The starting design is a 72-residue minibinder of three helices, modelled against a type 12 family methyltransferase from Rhodobacterales.

Target: MQVLLAAGMTPDDHLLDIGCGSLRLGHKAVPYLKPGHYWGTDASHALMRHGRLTELPDPEALPEDHLVEDAAFAFPGIPDTITFAIAFGVFTHLPHADLATALTNLRRFPNLRSALFTVFLSDAATPTRQPDGVVTHPGRPPYHLPEAQVAQTISAAGFTPARQTTLLPRGQVLWAAT

Starting design: MSEEELAEGLDEAKDMLAFFEGEFRLAREERGLSDEEIIALIEETDRRVREKIEREGSVTEAELDEIVRSVR

Predicted complex (target, then binder):
């Protein structure tokens, strides 16, 4: 939640929470945003249903159709009103191609001001021990990516890349695409 | 501790746990866990965090990381 506020999100914004899971971020974002301004996507309908029913003080504050099953980053049924997007702990376990697909598809949102996401970074073609002891790999999860490749992927999708200095658990690195 | 203070402590802990949800996604891929099994891991994590807060009055980020690792 704090990284979205630091990026300038206000209650008037419309958030796409990519890989929202059981609403660990969403349980704060839903009551902060104006009614109907939160949208979540995840591959798991069951996790989203669980989070909506167990994490929200009022599940009815979040329409069921604002939680959309999506494993391909196609963002089906997500409106063009989106102004912020976030993917926390999503691309750390998915291959680079999924990051590239997600960023390409985020271009369809004409009002998007910032997309935030996390990755592990390493230039090594071999396993890397991250700060907190997680071992990441170029070819299997948890994945790492070279910094230059992340920046190029963001630029190729038509966004301006910005590596953030925010300290995150497990050595994850926050990026903004604007 | 009041019930209001406990609820506030759990809410703050859940904000920090958002950074660790990726650990359960990794467990799904590494162990082939079903959605129901992942939900059970989430519920067990929440239970341990609640017990820690009830017993000790708070929980640190390092303690949350340890709980998540021990559950997964």
């Amino acid at each position: 939640m704090q990284v979205l506020l630091a990026a300038g999100m206000t209650p008037d914004d419309h958030l796409l929470d990519i890989g929202c899971g059981s609403l660990r971020l969403g349980h704060k974002a839903v009551p902060y945003l104006k009614p109907g301004h939160y949208w979540g996507t995840d591959a798991s309908h069951a996790l989203m249903r669980h989070g909506r029913l167990t994490e929200l003080p009022d599940p009815e504050a979040l329409p069921e159709d604002h939680l959309v099953e999506d494993a391909a980053f196609a963002f089906p049924g997500i409106p063009d009103t989106i102004t912020f997007a976030i993917a926390f702990g999503v691309f750390t376990h998915l291959p680079h191609a999924d990051l590239a697909t997600a960023l390409t598809n985020l271009r369809r949102f004409p009002n998007l001001r910032s997309a935030l996401f996390t990755v592990f970074l390493s230039d090594a073609a071999t396993p890397t021990r991250q700060p907190d002891g997680v071992v990441t790999h170029p070819g299997r999860p948890p994945y790492h990516l070279p910094e230059a490749q992340v920046a190029q992927t963001i630029s190729a999708a038509g966004f301006t890349p910005a590596r953030q200095t925010t300290l995150l658990p497990r050595g994850q690195v926050l990026w903004a695409a604007t | 501790m009041s019930e209001e203070e406990l609820a506030e402590g759990l809410d703050e802990a859940k904000d920090m746990l958002a950074f660790f949800e990726g650990e359960f996604r990794l467990a799904r891929e590494e162990r082939g866990l079903s959605d129901e099994e992942i939900i059970a891991l989430i519920e067990e994590t929440d239970r341990r965090v609640r017990e820690k807060i009830e017993r000790e009055g708070s929980v640190t980020e390092a303690e949350l990381d340890e709980i998540v690792r021990s559950v997964r």

Helix 1 supplies most of the interface, resting Phe19 and Phe20 on the target loop around Pro169. Helix 2 lies against the target helix carrying Leu47 and His50, while helix 3 reaches target Arg170. Every structure here, and every gain, loss or tie, is a computed estimate rather than a measurement.

## Positions 14, 25 and 26

Q: What happens when helix 1 takes Lys14 to Asp, Arg25 to Ser and Leu26 to His?

A: Predicted binding is about the same. Position 14 trades a salt bridge with target Glu55 for one with target Lys28, Ser25 gives up the bridge to target Asp42, and His26 still touches target His93. Gains and losses may cancel, and the swaps are dropped.

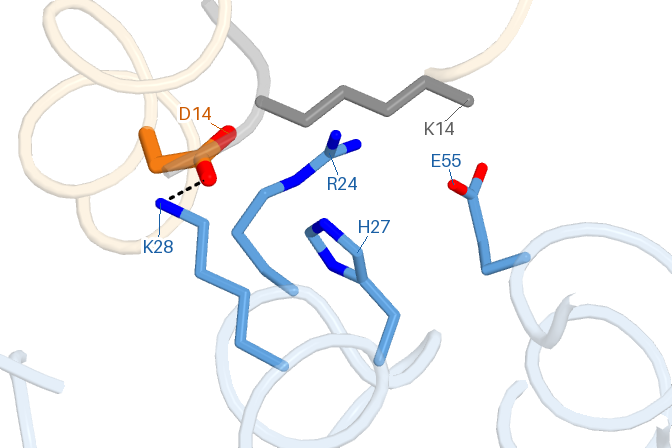
Lys14 to Asp, with the old side chain gray, the new one orange, and target Arg24, His27, Lys28 and Glu55 blue. Throughout, dashed lines are the polar contacts of just the one model drawn; only those that persist from model to model count as bonds in the text.

## Position 43

Q: Does Glu43 to Gln, in helix 2, matter?

A: The swap is predicted to be harmless, but is not kept. Either side chain rests on target His50, suggesting that this contact needs no negative charge.

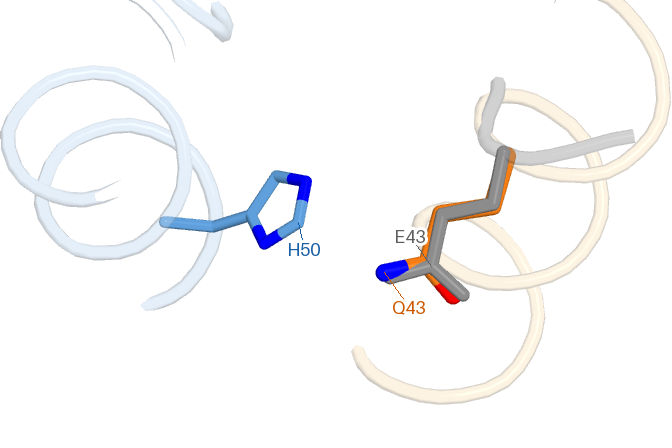
Glu43 to Gln beside target His50.

## Position 22

Q: What does Gly22 to His do in helix 1?

A: It leaves predicted binding essentially unchanged. Glycine only grazes target Gly89, whereas histidine lies against both Gly89 and His93. The added contact brings no evident benefit, and glycine stays.

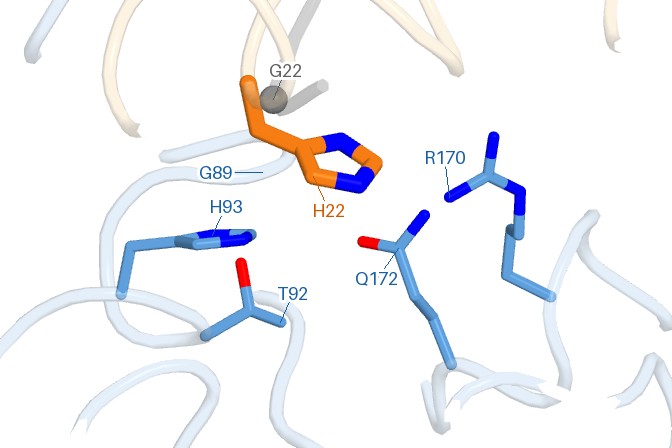
Gly22 to His with target Gly89, Thr92 and His93.

## Position 39

Q: How does helix 2 respond to Ile39 to Phe?

A: Predicted binding is weaker, so isoleucine remains. It nestles among target Ala46, Leu47 and His50. A rigid ring may fit there poorly, though the phenylalanine cannot be placed reliably enough to tell.

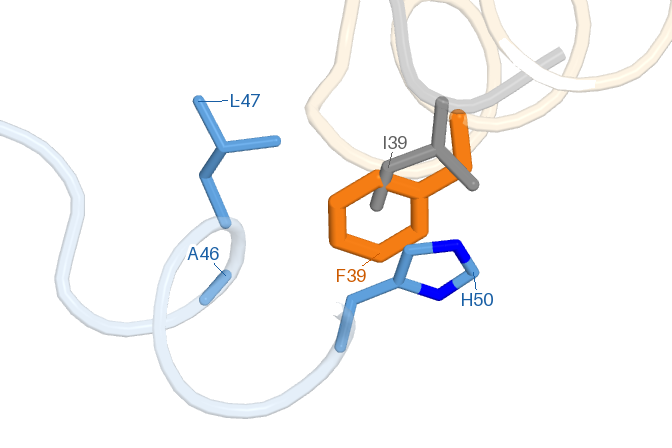
Ile39 to Phe with target Ala46, Leu47 and His50.

## Position 69

Q: What about Arg69 to Tyr, in helix 3?

A: Predicted binding is stronger, and this variant becomes the working design. Arginine puts a positive charge near target Arg170, while neutral tyrosine hydrogen-bonds to it. That may help in this setting, as may a new salt bridge between binder Glu21 and target Arg24.

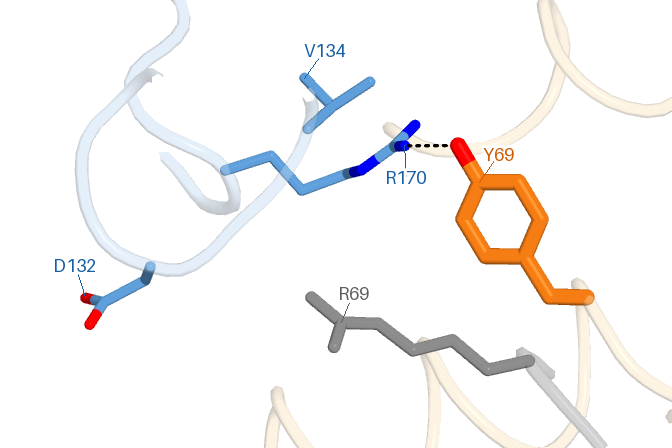
Arg69 to Tyr with target Asp132, Val134 and Arg170.

## Position 19

Q: What follows from Phe19 to Asp, in helix 1?

A: This is predicted to be harmful, and Phe19 stays. Its ring touches target Phe88, Leu168, Pro169 and Gln172. Aspartate reaches only Phe88 and Pro169, and the backbone hydrogen bond to Gln172 disappears. A short, charged side chain probably suits this largely nonpolar patch poorly.

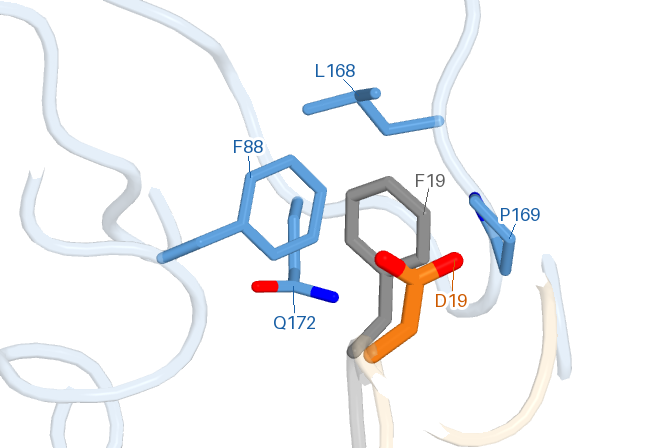
Phe19 to Asp among target Phe88, Leu168, Pro169 and Gln172.

## Positions 15, 26 and 61

Q: How do Asp15 to Trp and Leu26 to Gln in helix 1 fare alongside Glu61 to Tyr in helix 3?

A: Together they are predicted to be helpful, and all three enter the working design. Trp15 replaces a salt bridge to target Lys28 with broad packing across target Met1, Leu25, Lys28 and Phe88. Gln26 keeps leucine's contacts with target His93 and Pro141. Tyr61 stays on target Pro169, losing a hydrogen bond to the backbone of target Arg170 but removing a negative charge near target Asp132. More buried surface and less repulsion are both plausible explanations, but no single swap can be credited.

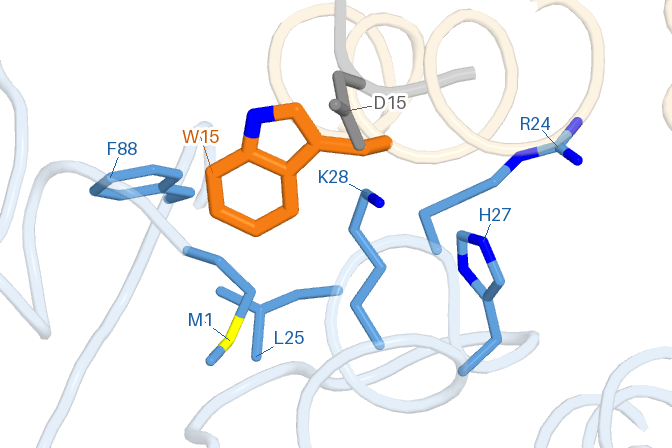
Asp15 to Trp with target Met1, Leu25, Lys28 and Phe88.

## Position 69 again

Q: What does the reversal, Tyr69 to Arg, now do in helix 3?

A: It makes predicted binding stronger, and arginine returns to the working design. The local contacts do not explain this, since the hydrogen bond to target Arg170 gives way to neighbouring positive charges again. Elsewhere, binder Ala18 gains contact with target Leu25 and binder Phe20 with target Pro169, while binder Trp15 leaves target Phe88. The preference at 69 apparently depends on the surrounding sequence.

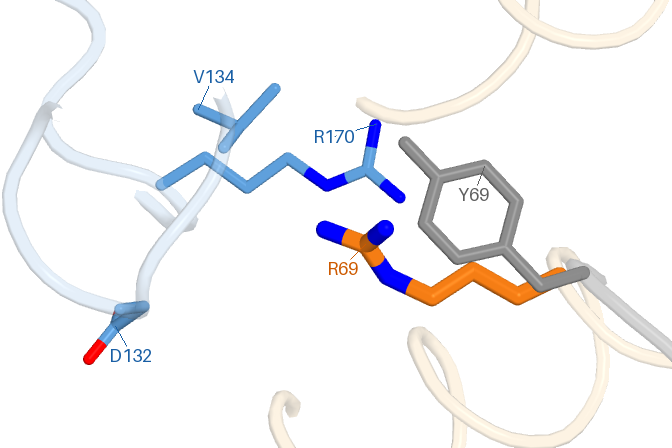
Tyr69 to Arg with target Asp132, Val134 and Arg170.

## Positions 20, 22 and 28

Q: What if helix 1 combines Phe20 to Trp, Gly22 to Leu and Arg28 to Phe?

A: Predicted binding is far weaker, and none is kept. Trp20 holds on to target Arg170 but loses Pro169. Leu22 touches target Val90, His93 and Leu94, but lacks glycine's backbone hydrogen bond to target Gly89. Arg28 only brushes target Ser44, and Phe28 finds no lasting partner. This variant alone cannot apportion the loss.

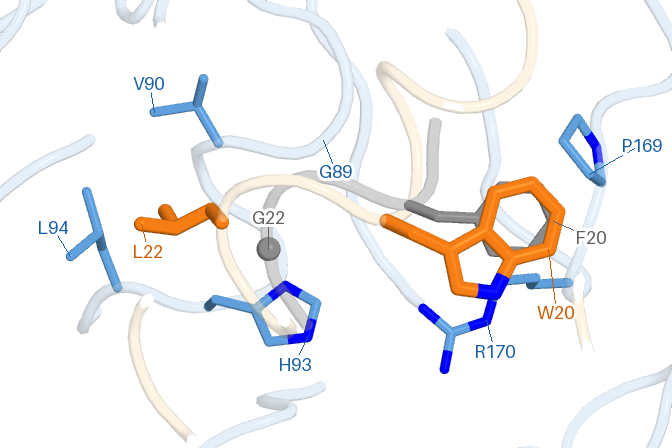
Gly22 to Leu and Phe20 to Trp with target Gly89, His93, Pro169 and Arg170.

## Position 20

Q: What is the effect of Phe20 to Ala, in helix 1?

A: The swap is predicted to be very harmful and is discarded. Phenylalanine lies against target Pro169 and Arg170, while alanine makes no consistent contact. Its methyl group is presumably too small to replace the ring against this loop.

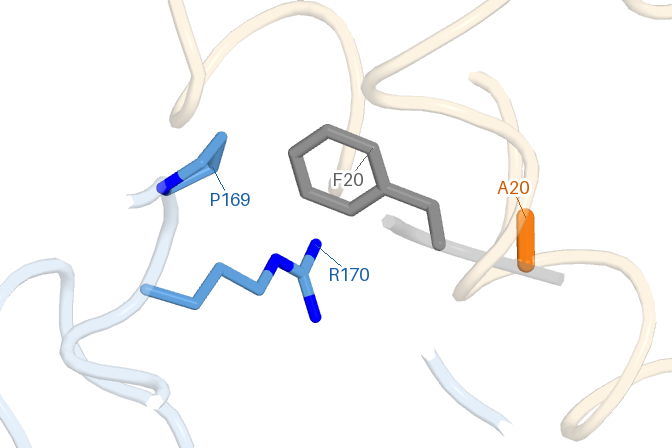
Phe20 to Ala beside target Pro169 and Arg170.

## Position 25

Q: Does Arg25 to His, in helix 1, make a difference?

A: Predicted binding hardly moves, and the working design keeps arginine. Histidine loses the salt bridge to target Asp42 without finding a steady replacement, so that bridge seems to contribute little.

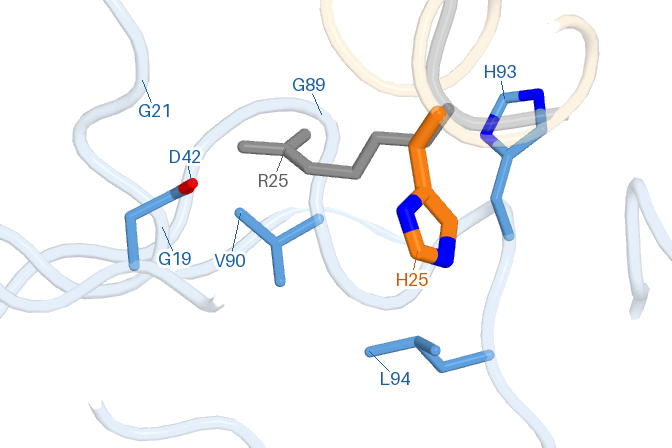
Arg25 to His with target Gly19, Asp42 and His93.

## Position 18

Q: How does Ala18 to Leu play out in helix 1?

A: Predicted binding is much weaker, so alanine stays. Both residues touch target Leu25, and leucine also reaches target Phe88. However, binder Phe20 loses target Pro169, and binder Asp11 and Glu12 lose polar links to target His27 and Lys28, respectively. The extra bulk may nudge the helix out of place.

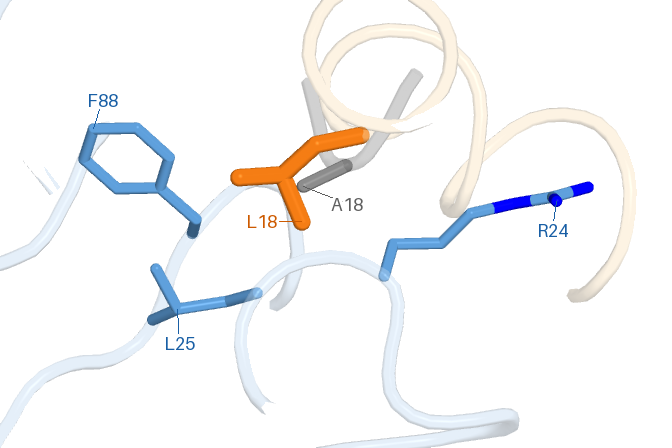
Ala18 to Leu with target Arg24, Leu25 and Phe88.

## Position 14

Q: What comes of Lys14 to Glu, in helix 1?

A: This is predicted to be very harmful, and lysine is retained. Glutamate leaves target Glu55 for target His27 and Lys28, while binder Glu12 loses its own salt bridge to that lysine. Disruption of this network may be the cost. Losing the Glu55 bridge is not a full explanation, because the earlier Asp14 variant, with different neighbours, also loses it and holds level.

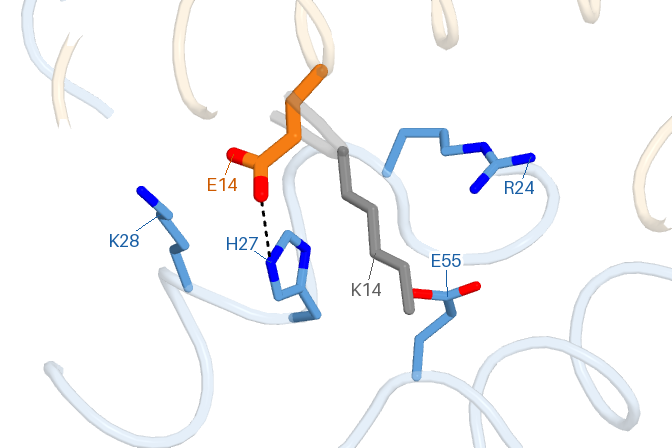
Lys14 to Glu with target His27, Lys28 and Glu55.

## Position 22 again

Q: What does Gly22 to Leu do by itself in helix 1?

A: Predicted binding is far weaker, and glycine remains. Leucine meets target His93 and Gln172, but the backbone hydrogen bond to target Gly89 goes, as does binder Glu23's hydrogen bond to target His93. Leucine may hinder a close approach. Size alone is an incomplete answer, since histidine is tolerated in the starting design, which has no such backbone bond to lose.

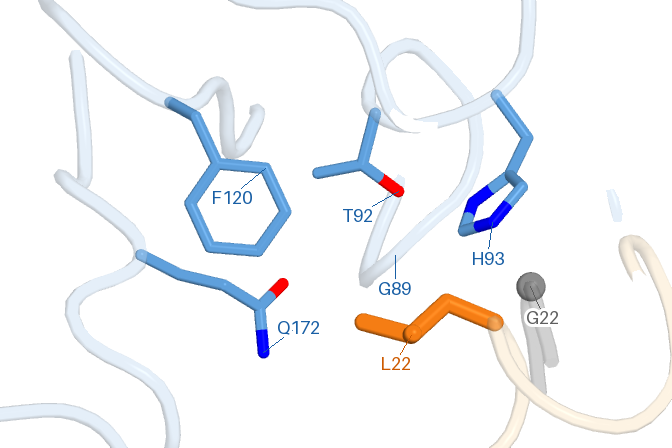
Gly22 to Leu with target Gly89, His93 and Gln172.

## Position 39 again

Q: Where does Ile39 to Gln, in helix 2, lead?

A: The swap is predicted to be very harmful and is not adopted. Glutamine keeps the contact with target His50 and adds a hydrogen bond to the backbone of target Ala46, so the contacts offer no clear cause. Partly burying a polar amide may cost more than that bond returns.

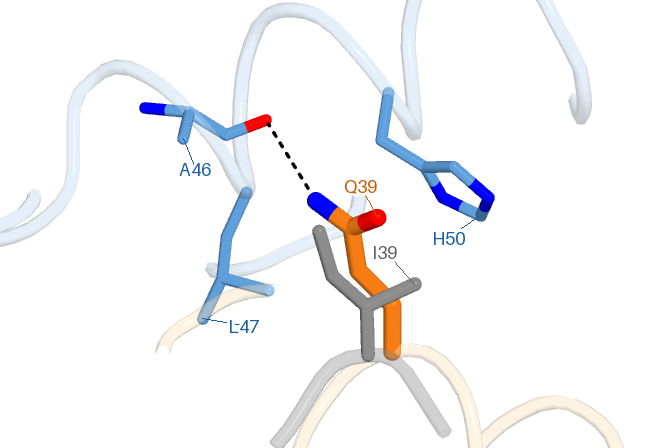
Ile39 to Gln with target Ala46, Leu47 and His50.

## What this target wants

The best design overall carries Asp15 to Trp, Leu26 to Gln and Glu61 to Tyr, with Arg69 restored. Its interface is modelled with confidence, and its predicted binding is far stronger than the starting design's.

Final design: MSEEELAEGLDEAKWMLAFFEGEFRQAREERGLSDEEIIALIEETDRRVREKIEREGSVTYAELDEIVRSVR

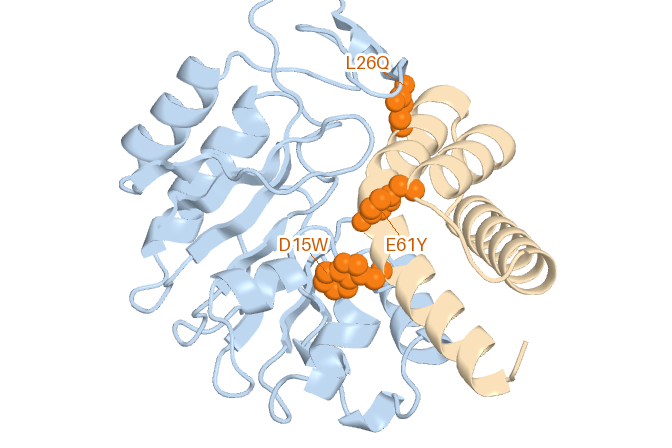
The final complex, with the target pale blue, the binder pale orange and side chains that differ from the start as orange spheres.

The predictions favor an interface carried by helix 1, with phenylalanines at binder positions 19 and 20 against the loop around target Pro169. They also favor Trp15, Gln26 and Tyr61 as a set. Among these larger residues, small Ala18 and Gly22 appear to let the helix sit close. Positive Lys14 is preferred to glutamate opposite target Glu55, and on helix 2, branched, nonpolar Ile39 is preferred beside target His50.

Binder positions 25 and 43 look more forgiving, and the choice at 69 depends on context. The predictions argue against leucine at 18 or 22, aspartate at 19, alanine at 20, and phenylalanine or glutamine at 39. A swap that adds a contact can still weaken predicted binding, so each is best judged by what happens across the whole interface.